Minibinder substitutions against a Weissella phosphoesterase

Target, a phosphoesterase from Weissella (possibly a single domain of it): MTVEYFEFYRGNMTTGFDYFYGKQTQQGAFILGTPKQMHLEPLDITDEKLIFDKQKPEPSLAKYNGLVRPMAFQWEPLTEHLLDEVRAWNLNYQGNVGSENEEWGLRLKQTESEHELRVWGLNDYPSNFEDVYQWLKTLTTGHL

Starting minibinder: MKLEIRKFEMSPEEAEEFLDELDEAFKAAVLADIEERLSEGEKVKVQIEVIDMENSKGKKRTVYAASVIPA

In silico complex, binder last:
């Protein structure tokens, strides 16, 4: 049960979206958090050209300079932690639509699975959602 | 769910000894990065991050991360 990649996002059209990406590549693993993005397309985590090279980052990652954690990780136990928290999530969390709406989503691919785990939510959340979000934020800013 | 990250720095020699207690794949990745930098004439140190995590059911994990940075 190996996680190949994940993408998690949270936000709305008014304030923009936070995106968090993690990917294990032949040259290493990375975890990336982006600044809020309103008008930029998100990173395509499935793109095979996204190969993290600690010495020579791919051009598609250059715009995130300083946001990528260019380090070796014990990737499997780190991502097993994530799986423990999200494995039991429902696929959809549809809350009441109002004047202010927050959308979020998770994509996660395991090597032995044919399909991604895909979770989507609008104004409704699993009980551990905020913990997962803060975990991702801390990992992407943990150089402090 | 809890997460704490502790950071500390060490010499390449200290890192090799420290990494002996960790899995071989992780150790090999860090040592390869150190050797590459040293072969290019760089002076380096190793920043170790100790990532302590506890999931919502109370299961604890300690995960290591390492960066090779200029000395």
């Amino acid at each position: 049960m190996t996680v190949e990649y994940f993408e998690f996002y949270r936000g709305n059209m008014t304030t923009g979206f936070d995106y968090f990406y993690g990917k294990q590549t032949q040259q290493g693993a990375f975890i990336l958090g982006t600044p809020k993005q309103m008008h930029l397309e998100p990173l395509d985590i499935t793109d095979e050209k996204l190969i993290f090279d600690k010495q020579k980052p791919e051009p598609s990652l250059a715009k995130y300079n300083g946001l990528v954690r260019p380090m070796a990780f014990q990737w499997e136990p780190l991502t097993e932690h994530l799986l423990d928290e999200v494995r039991a999530w429902n696929l959809n969390y549809q809350g009441n639509v109002g004047s202010e709406n927050e959308e979020w989503g998770l994509r996660l691919k395991q090597t032995e699975s044919e399909h991604e785990l895909r979770v989507w939510g609008l104004n409704d959340y699993p009980s551990n959602f905020e913990d997962v979000y803060q975990w991702l934020k801390t990992l992407t800013t943990g150089h402090l | 769910m809890k997460l704490e990250i502790r950071k500390f720095e060490m010499s390449p020699e200290e890192a090799e000894e420290f990494l002996d207690e960790l899995d071989e794949a992780f150790k090999a990745a860090v040592l390869a990065d150190i050797e590459e930098r040293l072969s290019e004439g760089e002076k380096v140190k190793v920043q170790i991050e100790v990532i302590d995590m506890e999931n919502s059911k109370g299961k604890k994990r300690t995960v290591y991360a390492a960066s090779v940075i200029p000395a």

All structures and binding outcomes here are computed predictions, not experimental measurements.

Candidate 1. K7I with F26I was expected to be a weaker binder than the starting design, which remained the incumbent. Lys7, on the binder's first strand, had hydrogen-bonded to the backbone of target Gly142, which isoleucine's side chain cannot do. On the second helix, Ile26 still met target Ala72, Phe73 and Gln74, though without an aromatic ring. Either loss could have mattered.

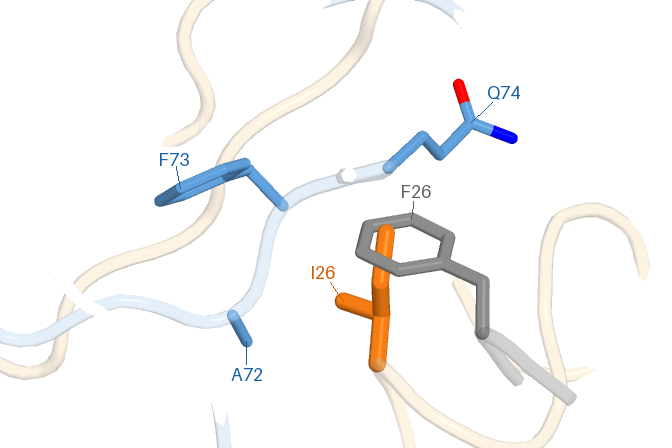
F26I beside target Ala72, Phe73 and Gln74, with the old side chain gray, the new one orange and target residues blue. Only one of the repeated predictions is pictured each time, with dashes for its possible hydrogen bonds; the text counts only contacts that most of the models share.

Candidate 2. Together, N55T and S67A were predicted to be helpful and were carried forward. On the second strand, Thr55 traded asparagine's hydrogen bond with target Asp84 for packing against His81 and Glu85. On the third, Ala67 settled against target Met71, which serine had only grazed. Binder Lys59 also gained a salt bridge to target Asp84. Both new side chains offer a methyl group, suggesting better nonpolar contact.

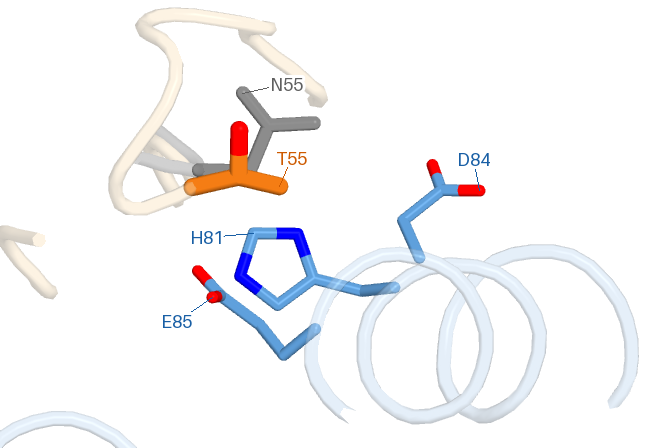
N55T with target His81, Asp84 and Glu85.

Candidate 3. E4A and E36D were predicted to be harmless but brought no gain, so the incumbent stayed. Binder Glu4 had only brushed target Leu144, and alanine made no lasting contact. Helix position 36 remained at the fringe of target Gln55 with either acid. There was apparently little to lose.

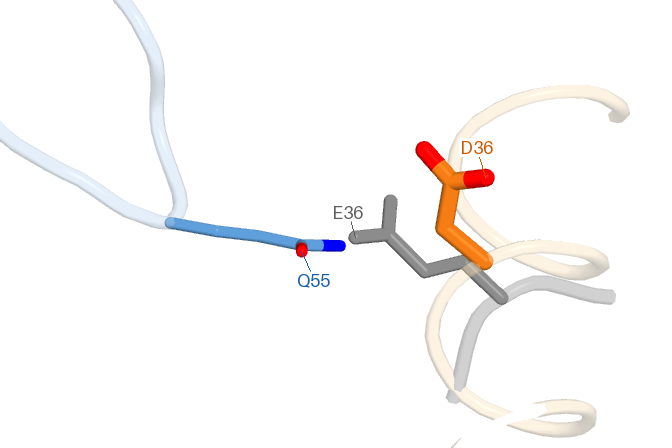
E36D near target Gln55.

Candidate 4. Combining E54R and A65S gave what was expected to be a much weaker binder. Binder position 54 hardly reached the target either way. Ala65, on the third strand, had rested against target Met71 and Phe73; serine kept Phe73 and hydrogen-bonded to the Ala72 backbone, but lost Met71. A hydroxyl may suit this hydrophobic patch poorly, although the charge reversal could also have contributed.

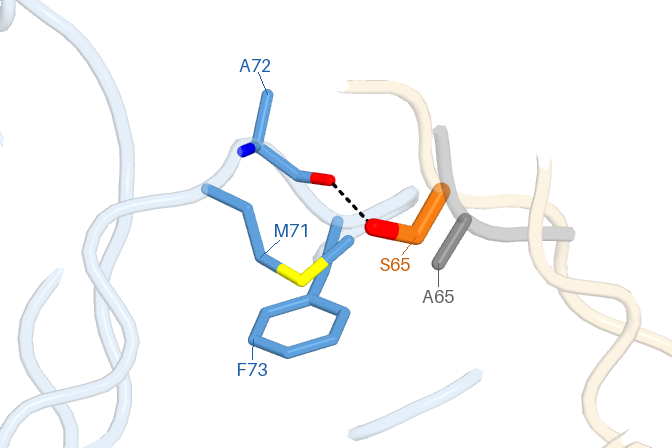
A65S with target Met71, Ala72 and Phe73.

Candidate 5. T55N plus R61K was predicted to be harmful. Restoring the binder's Asn55 loosened the packing on target His81 and Glu85. Third-strand Arg61 had lain against target Glu80 and His81, hydrogen-bonding to His81 and forming a salt bridge with Asp84. Lysine engaged Pro77 and Glu80 instead. It kept the charge, but probably could not reproduce the multiple bonds of arginine's broad guanidinium group.

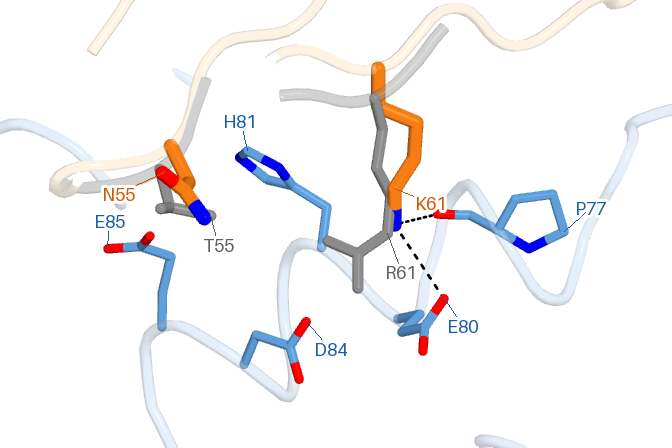
R61K and T55N with target Pro77, Glu80, His81, Asp84 and Glu85.

Candidate 6. With M1F and E49Y, predicted binding was about unchanged, and neither was kept. The binder's terminal Phe1 retained methionine's packing on target Asp131 and Trp135 and added Gln134, but lost a backbone hydrogen bond to Asp131. Second-strand Tyr49 gave up a salt bridge to target Arg69, kept Met71 and reached Leu144. New packing may have offset the lost polar bonds.

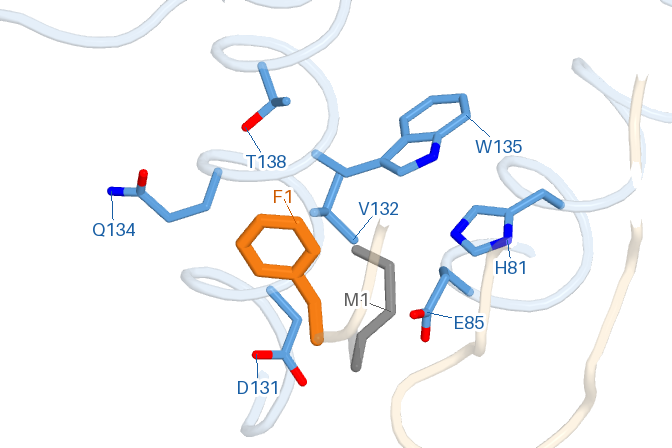
M1F with target residues including Asp131, Gln134 and Trp135.

Candidate 7. Pairing R61K with V63I was predicted to be very harmful. Binder Lys61 now merely skimmed the target helix carrying Glu80, His81 and Asp84. Nearby on the third strand, Ile63 kept valine's contacts with target Pro77 and Leu78 but lost Gln74. The extra bulk may have held the strand away, compounding the loss of arginine.

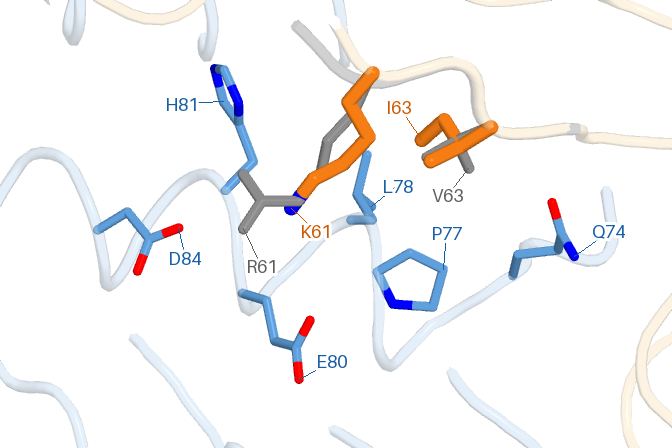
R61K and V63I with target Gln74, Pro77, Leu78, Glu80, His81 and Asp84.

Candidate 8. A far weaker binder was expected from F26H and M53L. His26 hydrogen-bonded to the backbone of target Ala29 and Phe73 and lay against Gly28 and Ala72, but lost phenylalanine's packing on Phe73 and Gln74. Second-strand Leu53 kept target His81 and Trp135 without reaching Leu78, as the longer methionine had. The new polar bonds seemingly did not replace the lost hydrophobic contact.

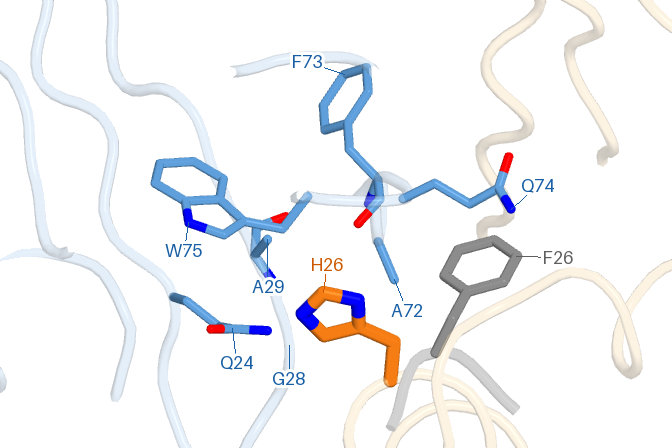
F26H with target Gly28, Ala29, Ala72, Phe73 and Gln74, the old binder overlaid on the new pose.

Candidate 9. K59Q and Y64W were predicted to do substantial harm. On the binder's third strand, neutral Gln59 could not maintain lysine's salt bridge to target Asp84. Trp64 preserved tyrosine's backbone hydrogen bonds and packing with target Gln74. The contacts did not readily explain so large a drop.

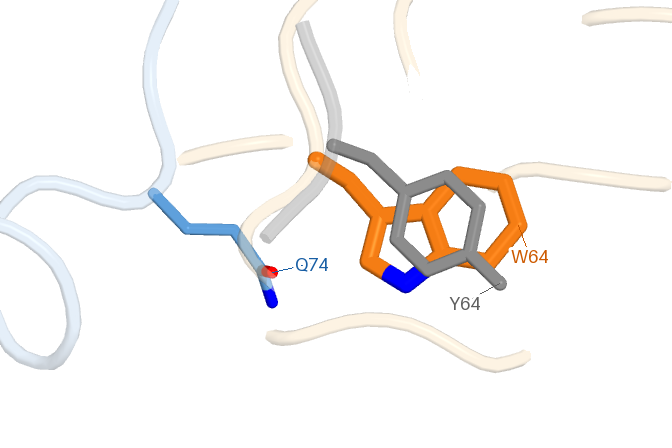
Y64W beside target Gln74.

Candidate 10. The design carrying S56G and R61Y was expected to be a much weaker binder. It could not be placed reliably on the target, leaving its contacts unknown. The substitutions removed the binder loop hydroxyl that had bonded to target Glu85 and the charge that had paired with Asp84, both plausible anchors on this acidic helix.

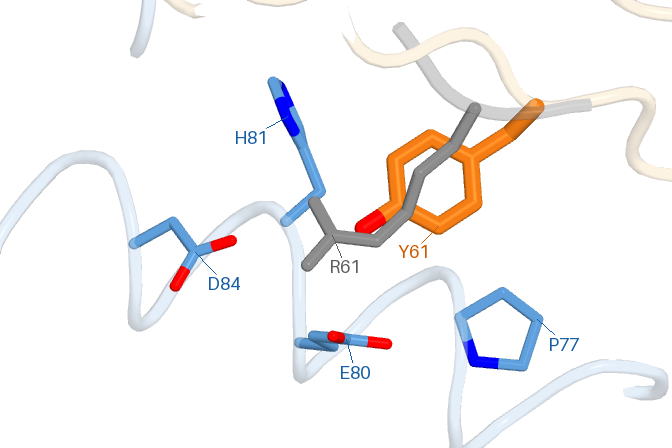
R61Y with target Pro77, Glu80, His81 and Asp84.

Candidate 11. E49K alongside S56A was predicted to be harmful. Binder Lys49 kept target Met71 and gained packing and a backbone hydrogen bond at Leu144, but replaced the acid that had paired with Arg69 with a like charge. Binder Ala56 held target Glu85 through its backbone alone. As tyrosine had forfeited the same salt bridge without a net cost, the positive charge or missing hydroxyl seemed likelier causes.

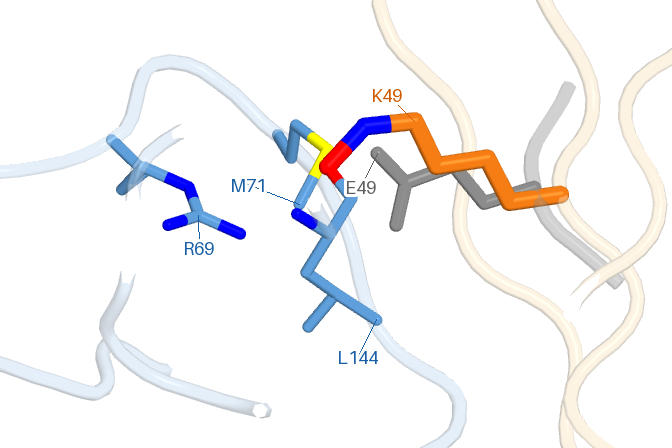
E49K with target Arg69, Met71 and Leu144.

Candidate 12. D23E with A65L was expected to be a weaker binder. In a binder loop, Glu23 preserved aspartate's hydrogen bond to target Gln74. Leu65 touched target Leu67 and Phe73 but left Met71, while binder Val63 lost its packing on Gln74. Leucine may have been too large for a position where the strand ran close to the target.

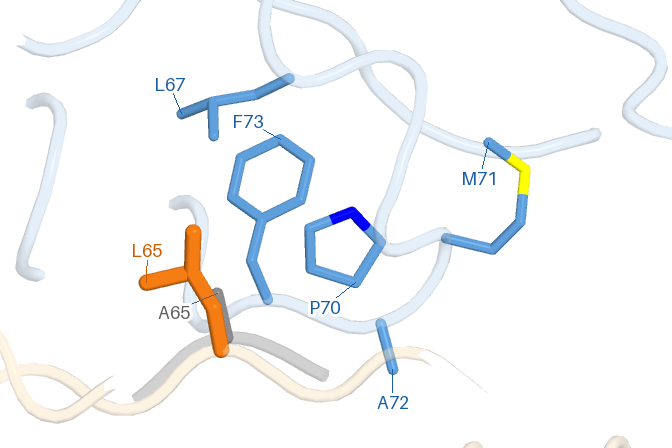
A65L with target Leu67, Pro70, Met71, Ala72 and Phe73.

Candidate 13. Considerable harm was predicted for V30N and R61L. No dependable bound arrangement emerged. Val30, on the binder's second helix, had made only glancing contact with target Ala72. Leucine at binder position 61 could supply neither arginine's hydrogen bond to target His81 nor its salt bridge to Asp84, a likely problem, though asparagine might also have destabilized the binder's helix.

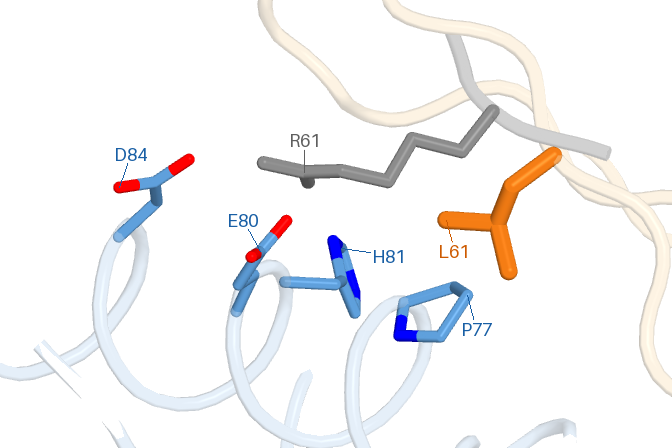
R61L with target Pro77, Glu80, His81 and Asp84.

Candidate 14. Q47L and V63A yielded what was expected to be a stronger binder, and it became the incumbent. Second-strand Leu47 packed against target Met71, which glutamine had scarcely reached. Binder Ala63 kept target Pro77 and Leu78 while releasing Gln74. Binder Ile51 gained contact with target Leu78, and binder Arg61 added a salt bridge to target Glu80. The smaller side chain may have let the sheet sit closer, but leucine could equally deserve credit.

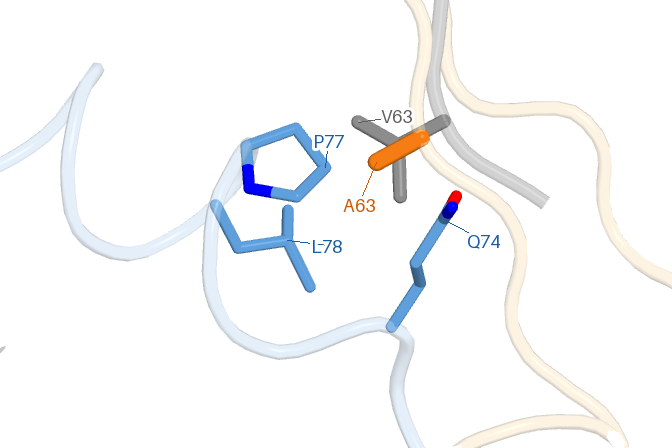
V63A with target Gln74, Pro77 and Leu78.

Candidate 15. Against this incumbent, I5L and R61W were predicted to be strongly harmful. First-strand position 5 stayed marginal, near target Thr138. Binder Trp61 packed on target Glu80 and His81 but lost arginine's salt bridges to Glu80 and Asp84. Binder Leu47 and Ile51 also slipped off target Met71 and Phe73, respectively. A large ring was apparently no replacement for the charge.

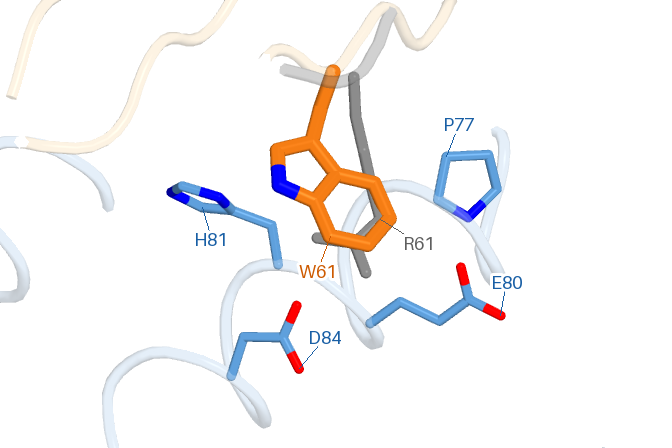
R61W with target Pro77, Glu80, His81 and Asp84.

Candidate 16. E49Y with K59E was predicted to be harmless, without improving on the incumbent. Binder Tyr49 again added target Leu144 to its Met71 contact, though binder Leu47 lost Met71. Binder Lys59 had been only loosely near target Asp84 in this incumbent, which may explain why a glutamate making no stable contact was tolerated.

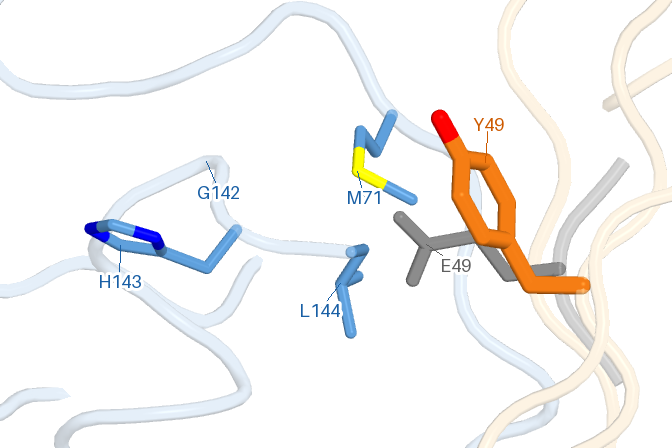
E49Y with target Met71, Gly142, His143 and Leu144.

The best design overall was candidate 14, carrying Q47L, N55T, V63A and S67A. It had a confidently modelled interface and was expected to be a much stronger binder than the start.

Final sequence: MKLEIRKFEMSPEEAEEFLDELDEAFKAAVLADIEERLSEGEKVKVLIEVIDMETSKGKKRTAYAAAVIPA

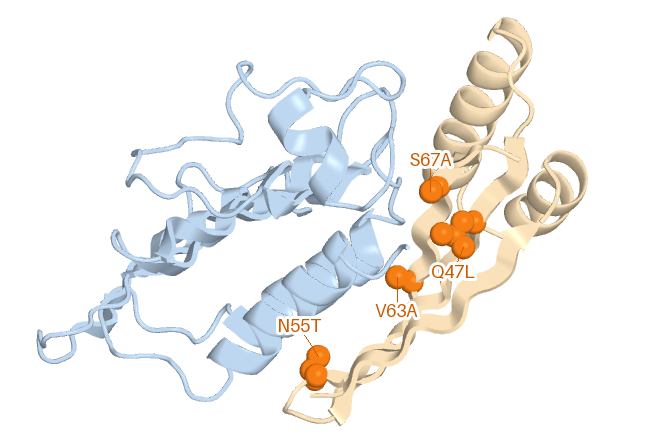
The final complex, with the target pale blue, the binder pale orange and side chains differing from the start as orange spheres.

The predictions favored a binder strand lying close along the target, with binder Tyr64 and Ala66 pairing backbones with target Gln74 and Ala72. Alanines at binder positions 63, 65 and 67 fitted against target Pro77, Leu78, Phe73 and Met71. Larger nonpolar side chains covered the surrounding surface: binder Leu47 on target Met71, Phe26 and Ile51 on Phe73, and Met1, Leu3 and Met53 on Trp135.

At the target's acidic helix, the favored arrangement had binder Arg61 bridging Glu80 and Asp84, Thr55 packing on His81 and Glu85, and Ser56 hydrogen-bonding to Glu85. Binder positions 4, 36 and 49 appeared more permissive.

Because substitutions came in pairs, individual assignments remain inferences. The predictions argued most consistently against replacing binder Arg61, even with lysine. They also disfavored designs with added bulk at binder position 63 or 65, a hydroxyl at 65, a positive charge at 49, or the loss of binder Phe26 or Ser56.